# Shaping a nanobody against truncated hemoglobin GlbO

A tyrosine on one helix of GlbO, a group 2 truncated hemoglobin from Actinomycetota, meets all three binding loops (CDRs) of the starting nanobody. All structures and binding effects here are computed, not measured.

Target: MPSDPNSFYDAVGGADTFHRIVSRFYEQVADDEILRPLYPDDDMEGAETRLRMFLEQYWGGPRTYSDQRGHPRLRMRHNPFRIGPLERDAWLRCMHTAVAEIDGSTLDDEHRKALLDYLEMAAQSMMNSPF

Starting nanobody: QVQLVESGGGLVQVGGSLRLSCVVSGSNFRYLPLGWYRQAPGKRREMVADINIDDRTEYAGSVKGRFTISRDNAKKTSYLQMNNVKPEDTGVYYCRLFIMGDYWGQGTQVTVSS

Modelled complex:
């Protein structure tokens, strides 16, 4: 029972869509002067995997993230400590670019708006959390 | 700016019932995975109940069968129905929004008296 067939996850193309979004996001992070320093060199692929599994589960996909990570709050603290408005805006820029590459036949206007609204909240929430 | 505001706390007799509410404002996001946590004096804040984006719920063992979490996405509100309350249910109840980091409310006091 890895996912709900009526979920947001399935409606937007499931694993393929989330892989494309997160992969494209991290391609940008690799060259982004603001975001790149937040990630250890030897953990970029791990960070990508953790974010992808988190987002998949959040939107109704497989529960792999919870099964592997334990306490939910600790699982979401994989980022470095100094997330301010500059990093928030860079994070959102990279995410907006990645989401924009998913065409409307896969990510329709209603689901696209929901995902973008979530990402805005997600970026802000990373500034709220202690490290 | 996202804000979570709890309400509905107060004094309730042992065995009684109380309904807490948490209203989320400052976002158009309609999928609200919310949780309720509580903190008694001198203790750590502990999970009480969670409801995720697909309406699946989880409960602390100490409240299972007595408390029910629910959500009204149109009102951006989560509810915690507390039935058959016990003295150990006394504490400050906090609403938590599960995004990537956390949003927390300011808390609402519940006091169970004999």
């Amino acid at each position: 029972m890895p996912s709900d067939p009526n979920s947001f996850y399935d409606a937007v193309g499931g694993a393929d869509t989330f892989h494309r979004i997160v992969s494209r996001f991290y391609e940008q992070v690799a060259d982004d002067e603001i975001l790149r320093p937040l990630y250890p060199d030897d953990d970029m692929e791990g960070a990508e995997t953790r974010l992808r599994m988190f987002l998949e589960q959040y939107w109704g996909g497989p529960r792999t993230y919870s099964d592997q990570r334990g306490h939910p709050r600790l699982r979401m603290r994989h980022n470095p400590f100094r997330i301010g408005p500059l990093e928030r805006d860079a994070w959102l820029r990279c995410m907006h670019t990645a989401v924009a590459e998913i065409d409307g036949s896969t990510l329709d206007d209603e689901h696209r708006k929901a995902l973008l609204d979530y990402l805005e909240m997600a970026a802000q929430s990373m500034m709220n959390s202690p490290f | 700016q996202v804000q979570l505001v709890e309400s509905g706390g107060g004094l309730v007799q042992v065995g009684g019932s109380l309904r807490l509410s948490c209203v989320v404002s400052g976002s158009n996001f309609r999928y609200l995975p919310l949780g309720w946590y509580r903190q008694a004096p001198g203790k750590r804040r502990e999970m009480v109940a969670d409801i995720n984006i697909d309406d699946r719920t989880e409960y602390a063992g100490s409240v299972k069968g007595r408390f029910t979490i629910s959500r009204d996405n149109a009102k951006k509100t989560s509810y915690l129905q507390m039935n058959n309350v016990k003295p150990e249910d006394t504490g400050v109840y906090y609403c938590r929004l599960f995004i990537m980091g956390d949003y927390w409310g300011q808390g609402t006091q519940v006091t169970v008296s004999s």

Numbering is sequential along each chain, with no antibody scheme. That tyrosine is the target's Tyr58. Each step changes the template, the best binder so far, and is judged against it.

## 1. Positions 33 and 52

On this prediction, proline 33 to glycine (CDR1) with asparagine 52 to serine (CDR2) would strengthen binding. Gly33 replaces proline's packing against target Tyr58 with a backbone hydrogen bond, and Ser52 gives up a marginal contact with target Arg63. Either could be responsible, and both enter the template.

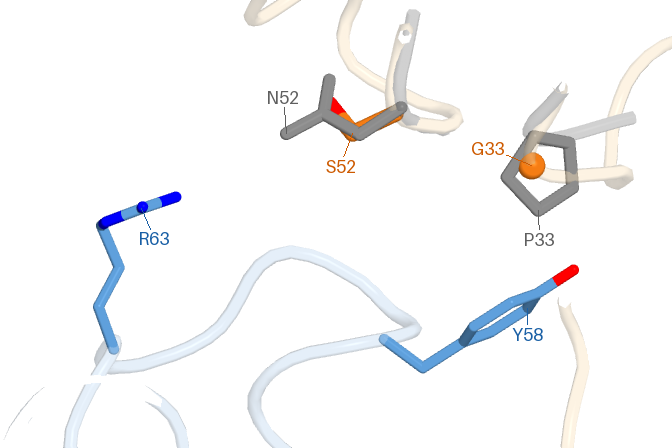
Proline 33 to glycine and asparagine 52 to serine near target Tyr58 and Arg63, with old side chains gray, new ones orange and target residues blue. Each close-up shows one of several predicted models, with close polar atoms joined by dashes; the text counts only contacts that most of the models share.

## 2. Positions 53 and 99

With isoleucine 53 to glutamine (CDR2) and isoleucine 99 to phenylalanine (CDR3), predicted binding seems far weaker. No reliable complex emerges. Ile53 lies against target Tyr58 and Trp59, and Ile99 against Tyr58, Tyr118 and Met121. Polarity at the first position or bulk at the second may spoil this hydrophobic fit.

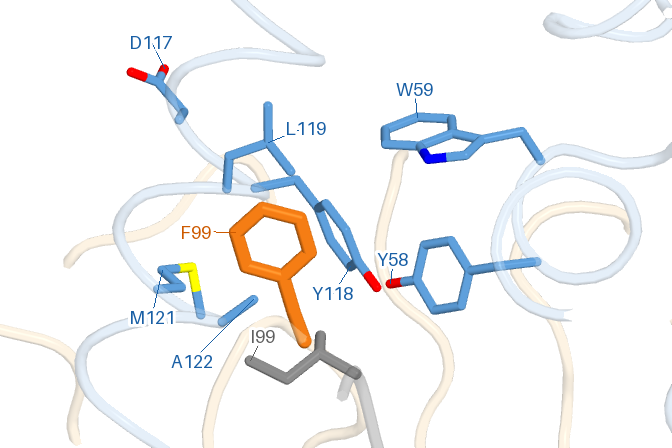
Isoleucine 99 to phenylalanine, overlaid on the template's pose, near target Tyr58, Tyr118 and Met121.

## 3. Positions 31 and 100

Tyrosine 31 to lysine (CDR1) with methionine 100 to tyrosine (CDR3) is computed to be strongly unfavorable. The binder's placement becomes uncertain. Lysine removes a ring from target Phe8, Trp59 and Ala114. Tyrosine may be too rigid for the pocket that flexible Met100 occupies among target Leu51, Phe54, Trp91 and Met126.

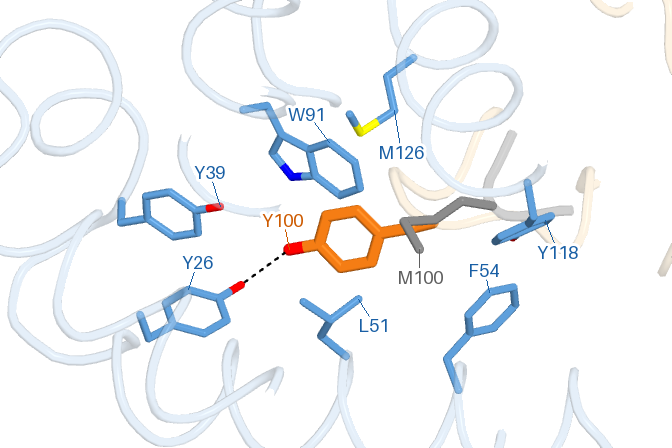
Methionine 100 to tyrosine near target Leu51, Phe54, Trp91 and Met126.

## 4. Positions 27 and 99

For serine 27 to arginine (CDR1) with isoleucine 99 to tyrosine, modelled binding deteriorates sharply. Arg27 forms salt bridges with target Asp117 and Glu120 but approaches like-charged Lys113. The binder shifts, Tyr99 loses target Tyr58 and Met121, and Met100 loses target Phe54. A ring at 99 again seems a poor fit.

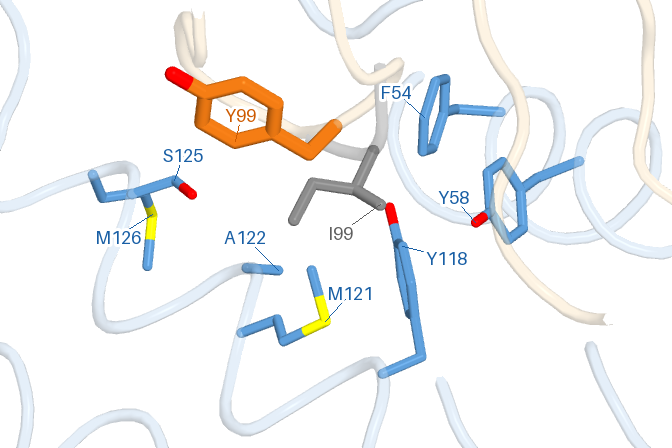
Isoleucine 99 to tyrosine near target Tyr58, Tyr118 and Met121.

## 5. Positions 31, 56 and 58

When you combine tyrosine 31 to valine with arginine 56 to phenylalanine and glutamate 58 to methionine (both CDR2), predicted affinity falls steeply. No dependable pose remains. Removing Arg56 should ease repulsion from target Arg63, but the binder also loses Glu58's salt bridge to that arginine and Tyr31's ring.

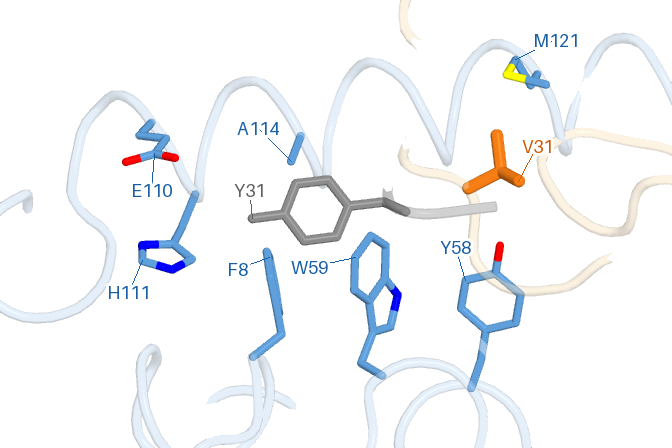
Tyrosine 31 to valine, overlaid on the template's pose, near target Phe8, Trp59 and Ala114.

## 6. Positions 33 and 56

Glycine 33 to aspartate with arginine 56 to aspartate renders the binder much less potent in the model. Asp33 keeps the backbone bond to target Tyr58 and packs against it, while Asp56 finds no lasting partner. Binder Ile99 loses target Tyr58. Burying a carboxylate at 33 may be costly.

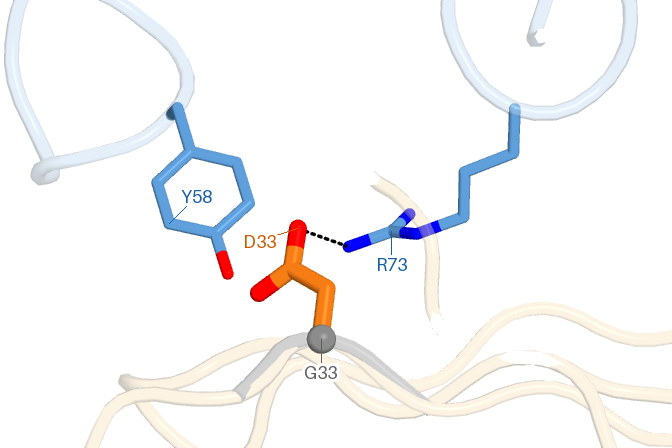
Glycine 33 to aspartate near target Tyr58 and Arg73.

## 7. Positions 30, 98 and 103

On this prediction, arginine 30 to glutamate (CDR1), phenylalanine 98 to tyrosine and tyrosine 103 to asparagine (both CDR3) would greatly weaken binding. The pose becomes unreliable. Arg30 and Phe98 contribute little contact in the template, whereas Tyr103 packs against target Met121 and Ser125. The cause cannot be isolated.

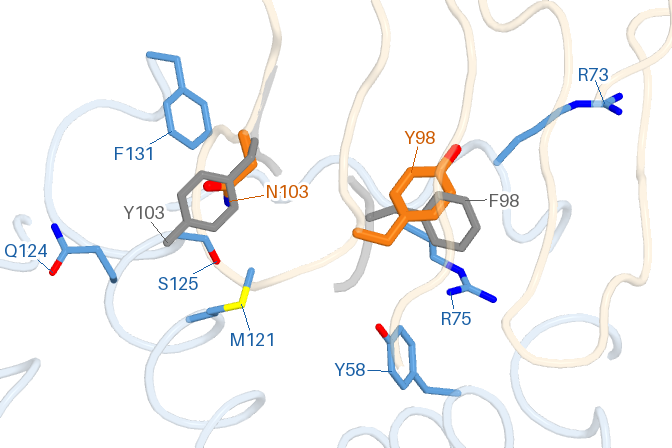
Tyrosine 103 to asparagine and phenylalanine 98 to tyrosine, overlaid on the template's pose, near target Tyr58, Met121 and Ser125.

## 8. Positions 33, 98 and 100

With glycine 33 to proline, phenylalanine 98 to leucine and methionine 100 to phenylalanine, predicted binding seems weaker. Pro33 trades the backbone bond for packing on target Tyr58, and Leu98 only grazes target Arg73. As the binder shifts, Phe100 lies along target Tyr118 and Met121, away from Leu51 and Trp91. That pocket apparently suits methionine better than a ring.

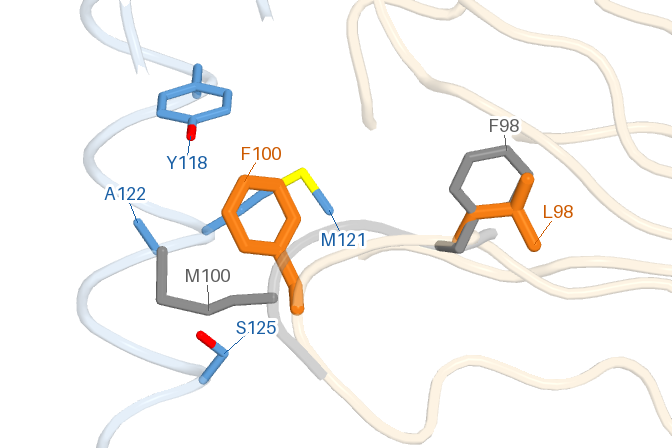
Methionine 100 to phenylalanine and phenylalanine 98 to leucine, with the old binder overlaid on the new pose, near target Tyr118, Met121 and Ser125.

## 9. Positions 31 and 103

Tyrosine 31 to tryptophan with tyrosine 103 to threonine has little computed effect, so the template stays. Trp31 preserves the packing on target Phe8, Trp59 and Ala114, suggesting that another aromatic can serve. Thr103 loses target Met121, so Tyr103 appears dispensable in this combination.

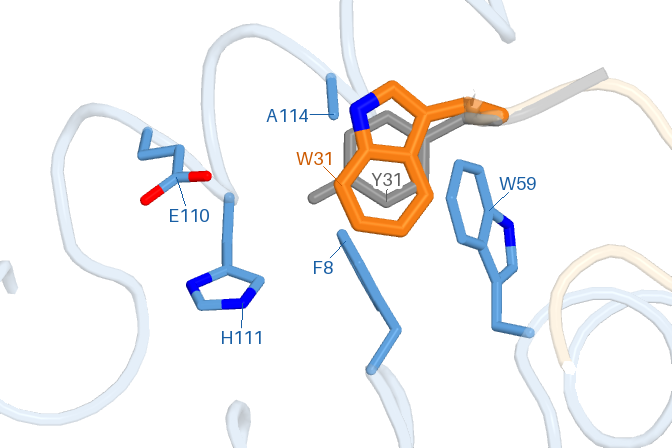
Tyrosine 31 to tryptophan near target Phe8, Trp59 and Ala114.

## 10. Positions 32 and 54

For leucine 32 to tyrosine (CDR1) with aspartate 54 to glutamate (CDR2), modelled binding stays about level. Tyr32 covers target Met121 as leucine does. The longer Glu54 packs on target Ser7 and Gly60 but nears like-charged Asp4, perhaps cancelling the gain. Neither is kept.

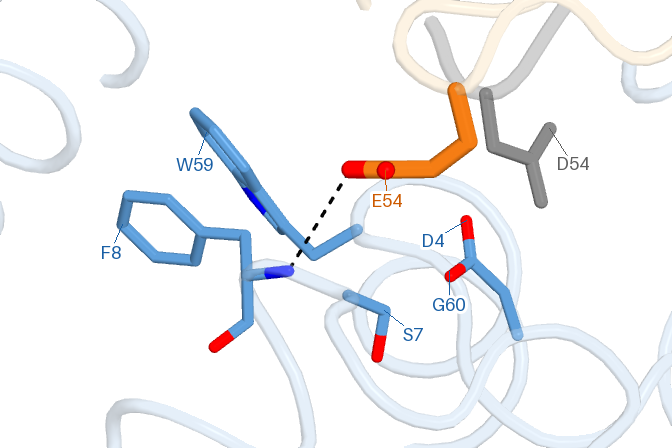
Aspartate 54 to glutamate near target Asp4, Ser7 and Gly60.

## 11. Positions 31 and 103

When you pair tyrosine 31 to threonine with tyrosine 103 to aspartate, predicted affinity drops steeply. The binder has no convincing placement. Every non-aromatic replacement at 31 so far shares this result, suggesting that target Phe8 and Trp59 need a ring, though charge beside target Met121 could also hurt.

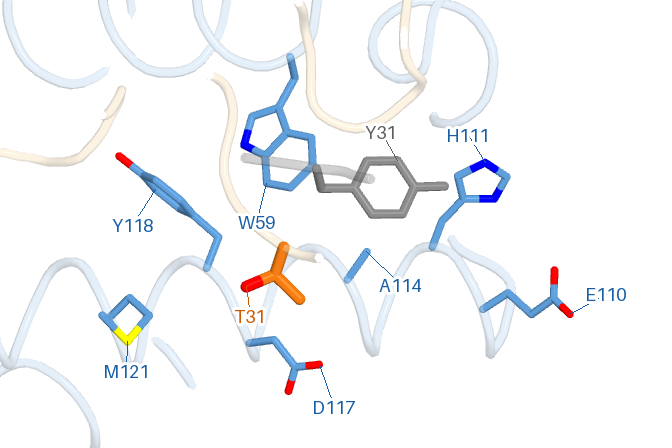
Tyrosine 31 to threonine near target Trp59, Ala114 and Tyr118.

## 12. Positions 50 and 102

Aspartate 50 to leucine (CDR2) with aspartate 102 to tyrosine (CDR3) leaves the binder far less potent in the model. Leu50 loses a faint contact with target Arg73, and Tyr102, like aspartate, only brushes target Ser125. The binder shifts, pulling Ile99 from target Tyr58 and Met121. The changed residues' own contacts explain little.

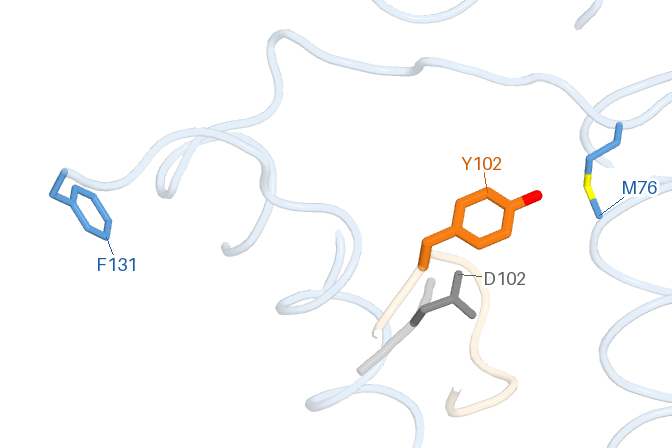
Aspartate 102 to tyrosine near target Met76 and Phe131.

## 13. Positions 99 and 102

On this prediction, isoleucine 99 to valine with aspartate 102 to glutamine would strengthen binding. Val99 retains target Tyr118, Ala122 and Ser125 but releases Tyr58, which binder Phe98 now covers. Gln102 makes backbone hydrogen bonds with target Ser125 and Asn128. The smaller valine may help the loop settle, and both changes join the template.

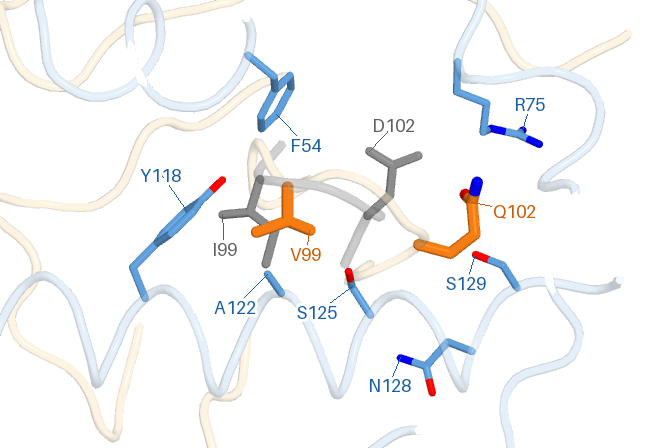
Isoleucine 99 to valine and aspartate 102 to glutamine near target Tyr118, Ser125 and Asn128.

## 14. Positions 98 and 101

With phenylalanine 98 to histidine and glycine 101 to alanine (CDR3), predicted binding seems far weaker. His98 exchanges target Tyr58 and Pro72 for packing and a hydrogen bond with Arg73. Ala101 keeps the backbone bond to target Ser125, but its methyl may crowd the loop, since neighboring Gln102 loses its backbone bonds.

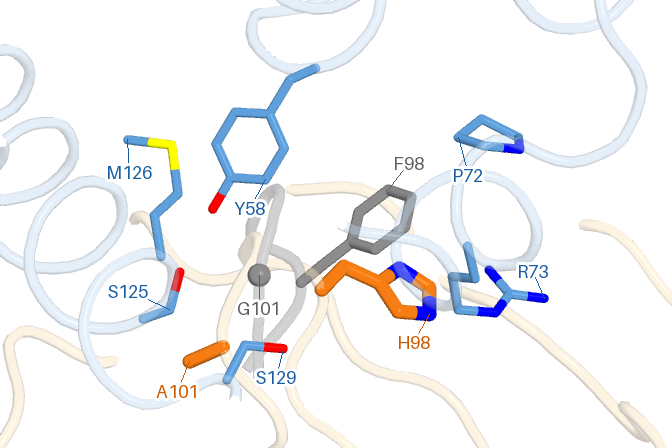
Phenylalanine 98 to histidine and glycine 101 to alanine near target Pro72, Arg73 and Ser125.

## 15. Positions 27, 32 and 102

Serine 27 to aspartate, leucine 32 to isoleucine and glutamine 102 to lysine are together computed to be strongly unfavorable. Asp27 finds no partner, and Ile32 loosens from target Met121. Lys102 swaps the bonds with target Ser125 and Asn128 for one with Ser129, while Val99 loses target Tyr118. These losses may add up.

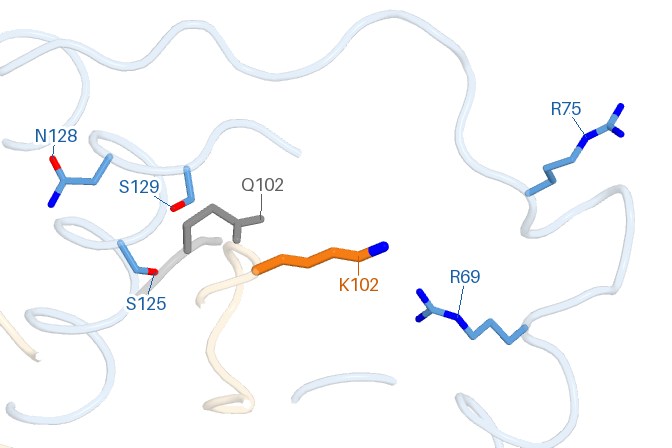
Glutamine 102 to lysine near target Ser125, Asn128 and Ser129.

## 16. Positions 33, 98 and 102

For glycine 33 to proline, phenylalanine 98 to histidine and glutamine 102 to aspartate, modelled binding improves, and all are kept. Pro33 packs on target Tyr58 and Arg73, and His98 on Phe54, Pro72 and Arg73. Asp102 gives up glutamine's bonds, but Val99 gains target Tyr58, Met121 and a backbone bond to Tyr118. His98's differing fortunes suggest that its partners matter, and cast suspicion on Ala101 in step 14.

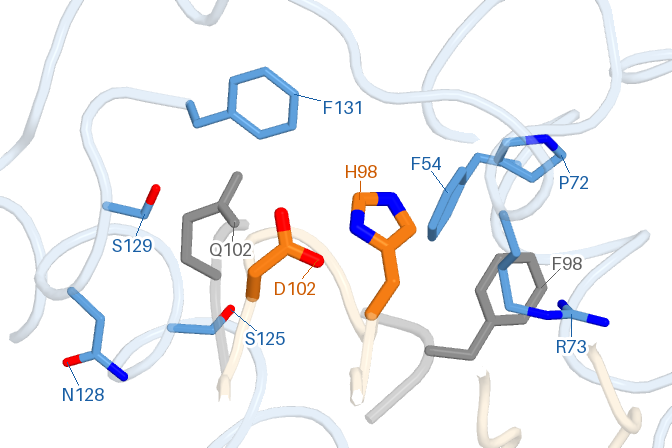
Phenylalanine 98 to histidine and glutamine 102 to aspartate near target Phe54, Pro72, Arg73 and Asn128.

## The resulting design

Step 16 gives the best design, confidently posed and predicted to bind far better than the start. With positions 33 and 102 restored, it differs only by Ser52, His98 and Val99.

Final nanobody: QVQLVESGGGLVQVGGSLRLSCVVSGSNFRYLPLGWYRQAPGKRREMVADISIDDRTEYAGSVKGRFTISRDNAKKTSYLQMNNVKPEDTGVYYCRLHVMGDYWGQGTQVTVSS

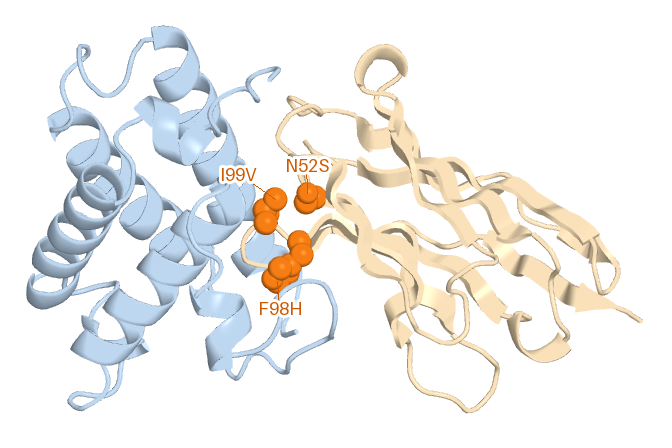
The final complex, target pale blue and binder pale orange, with side chains that differ from the start as orange spheres.

## What GlbO wants from a binder

The predictions favor an aromatic at binder position 31 against target Phe8 and Trp59, and isoleucine at 53 against Tyr58 and Trp59. In CDR3, they favor a compact aliphatic at 99 beside target Tyr118, methionine at 100 in the Leu51, Phe54 and Trp91 pocket, and glycine at 101 by Ser125. Binder Leu32 and Tyr103 cover target Met121, with some latitude. Pro33, His98 and a salt bridge from Asp50 engage target Arg73, while the framework meets the adjoining Leu74 and Met76.

They argue against non-aromatic residues at 31, rings at 99 or 100, and trading core packing for peripheral salt bridges. Because every change comes with others, each preference remains an inference.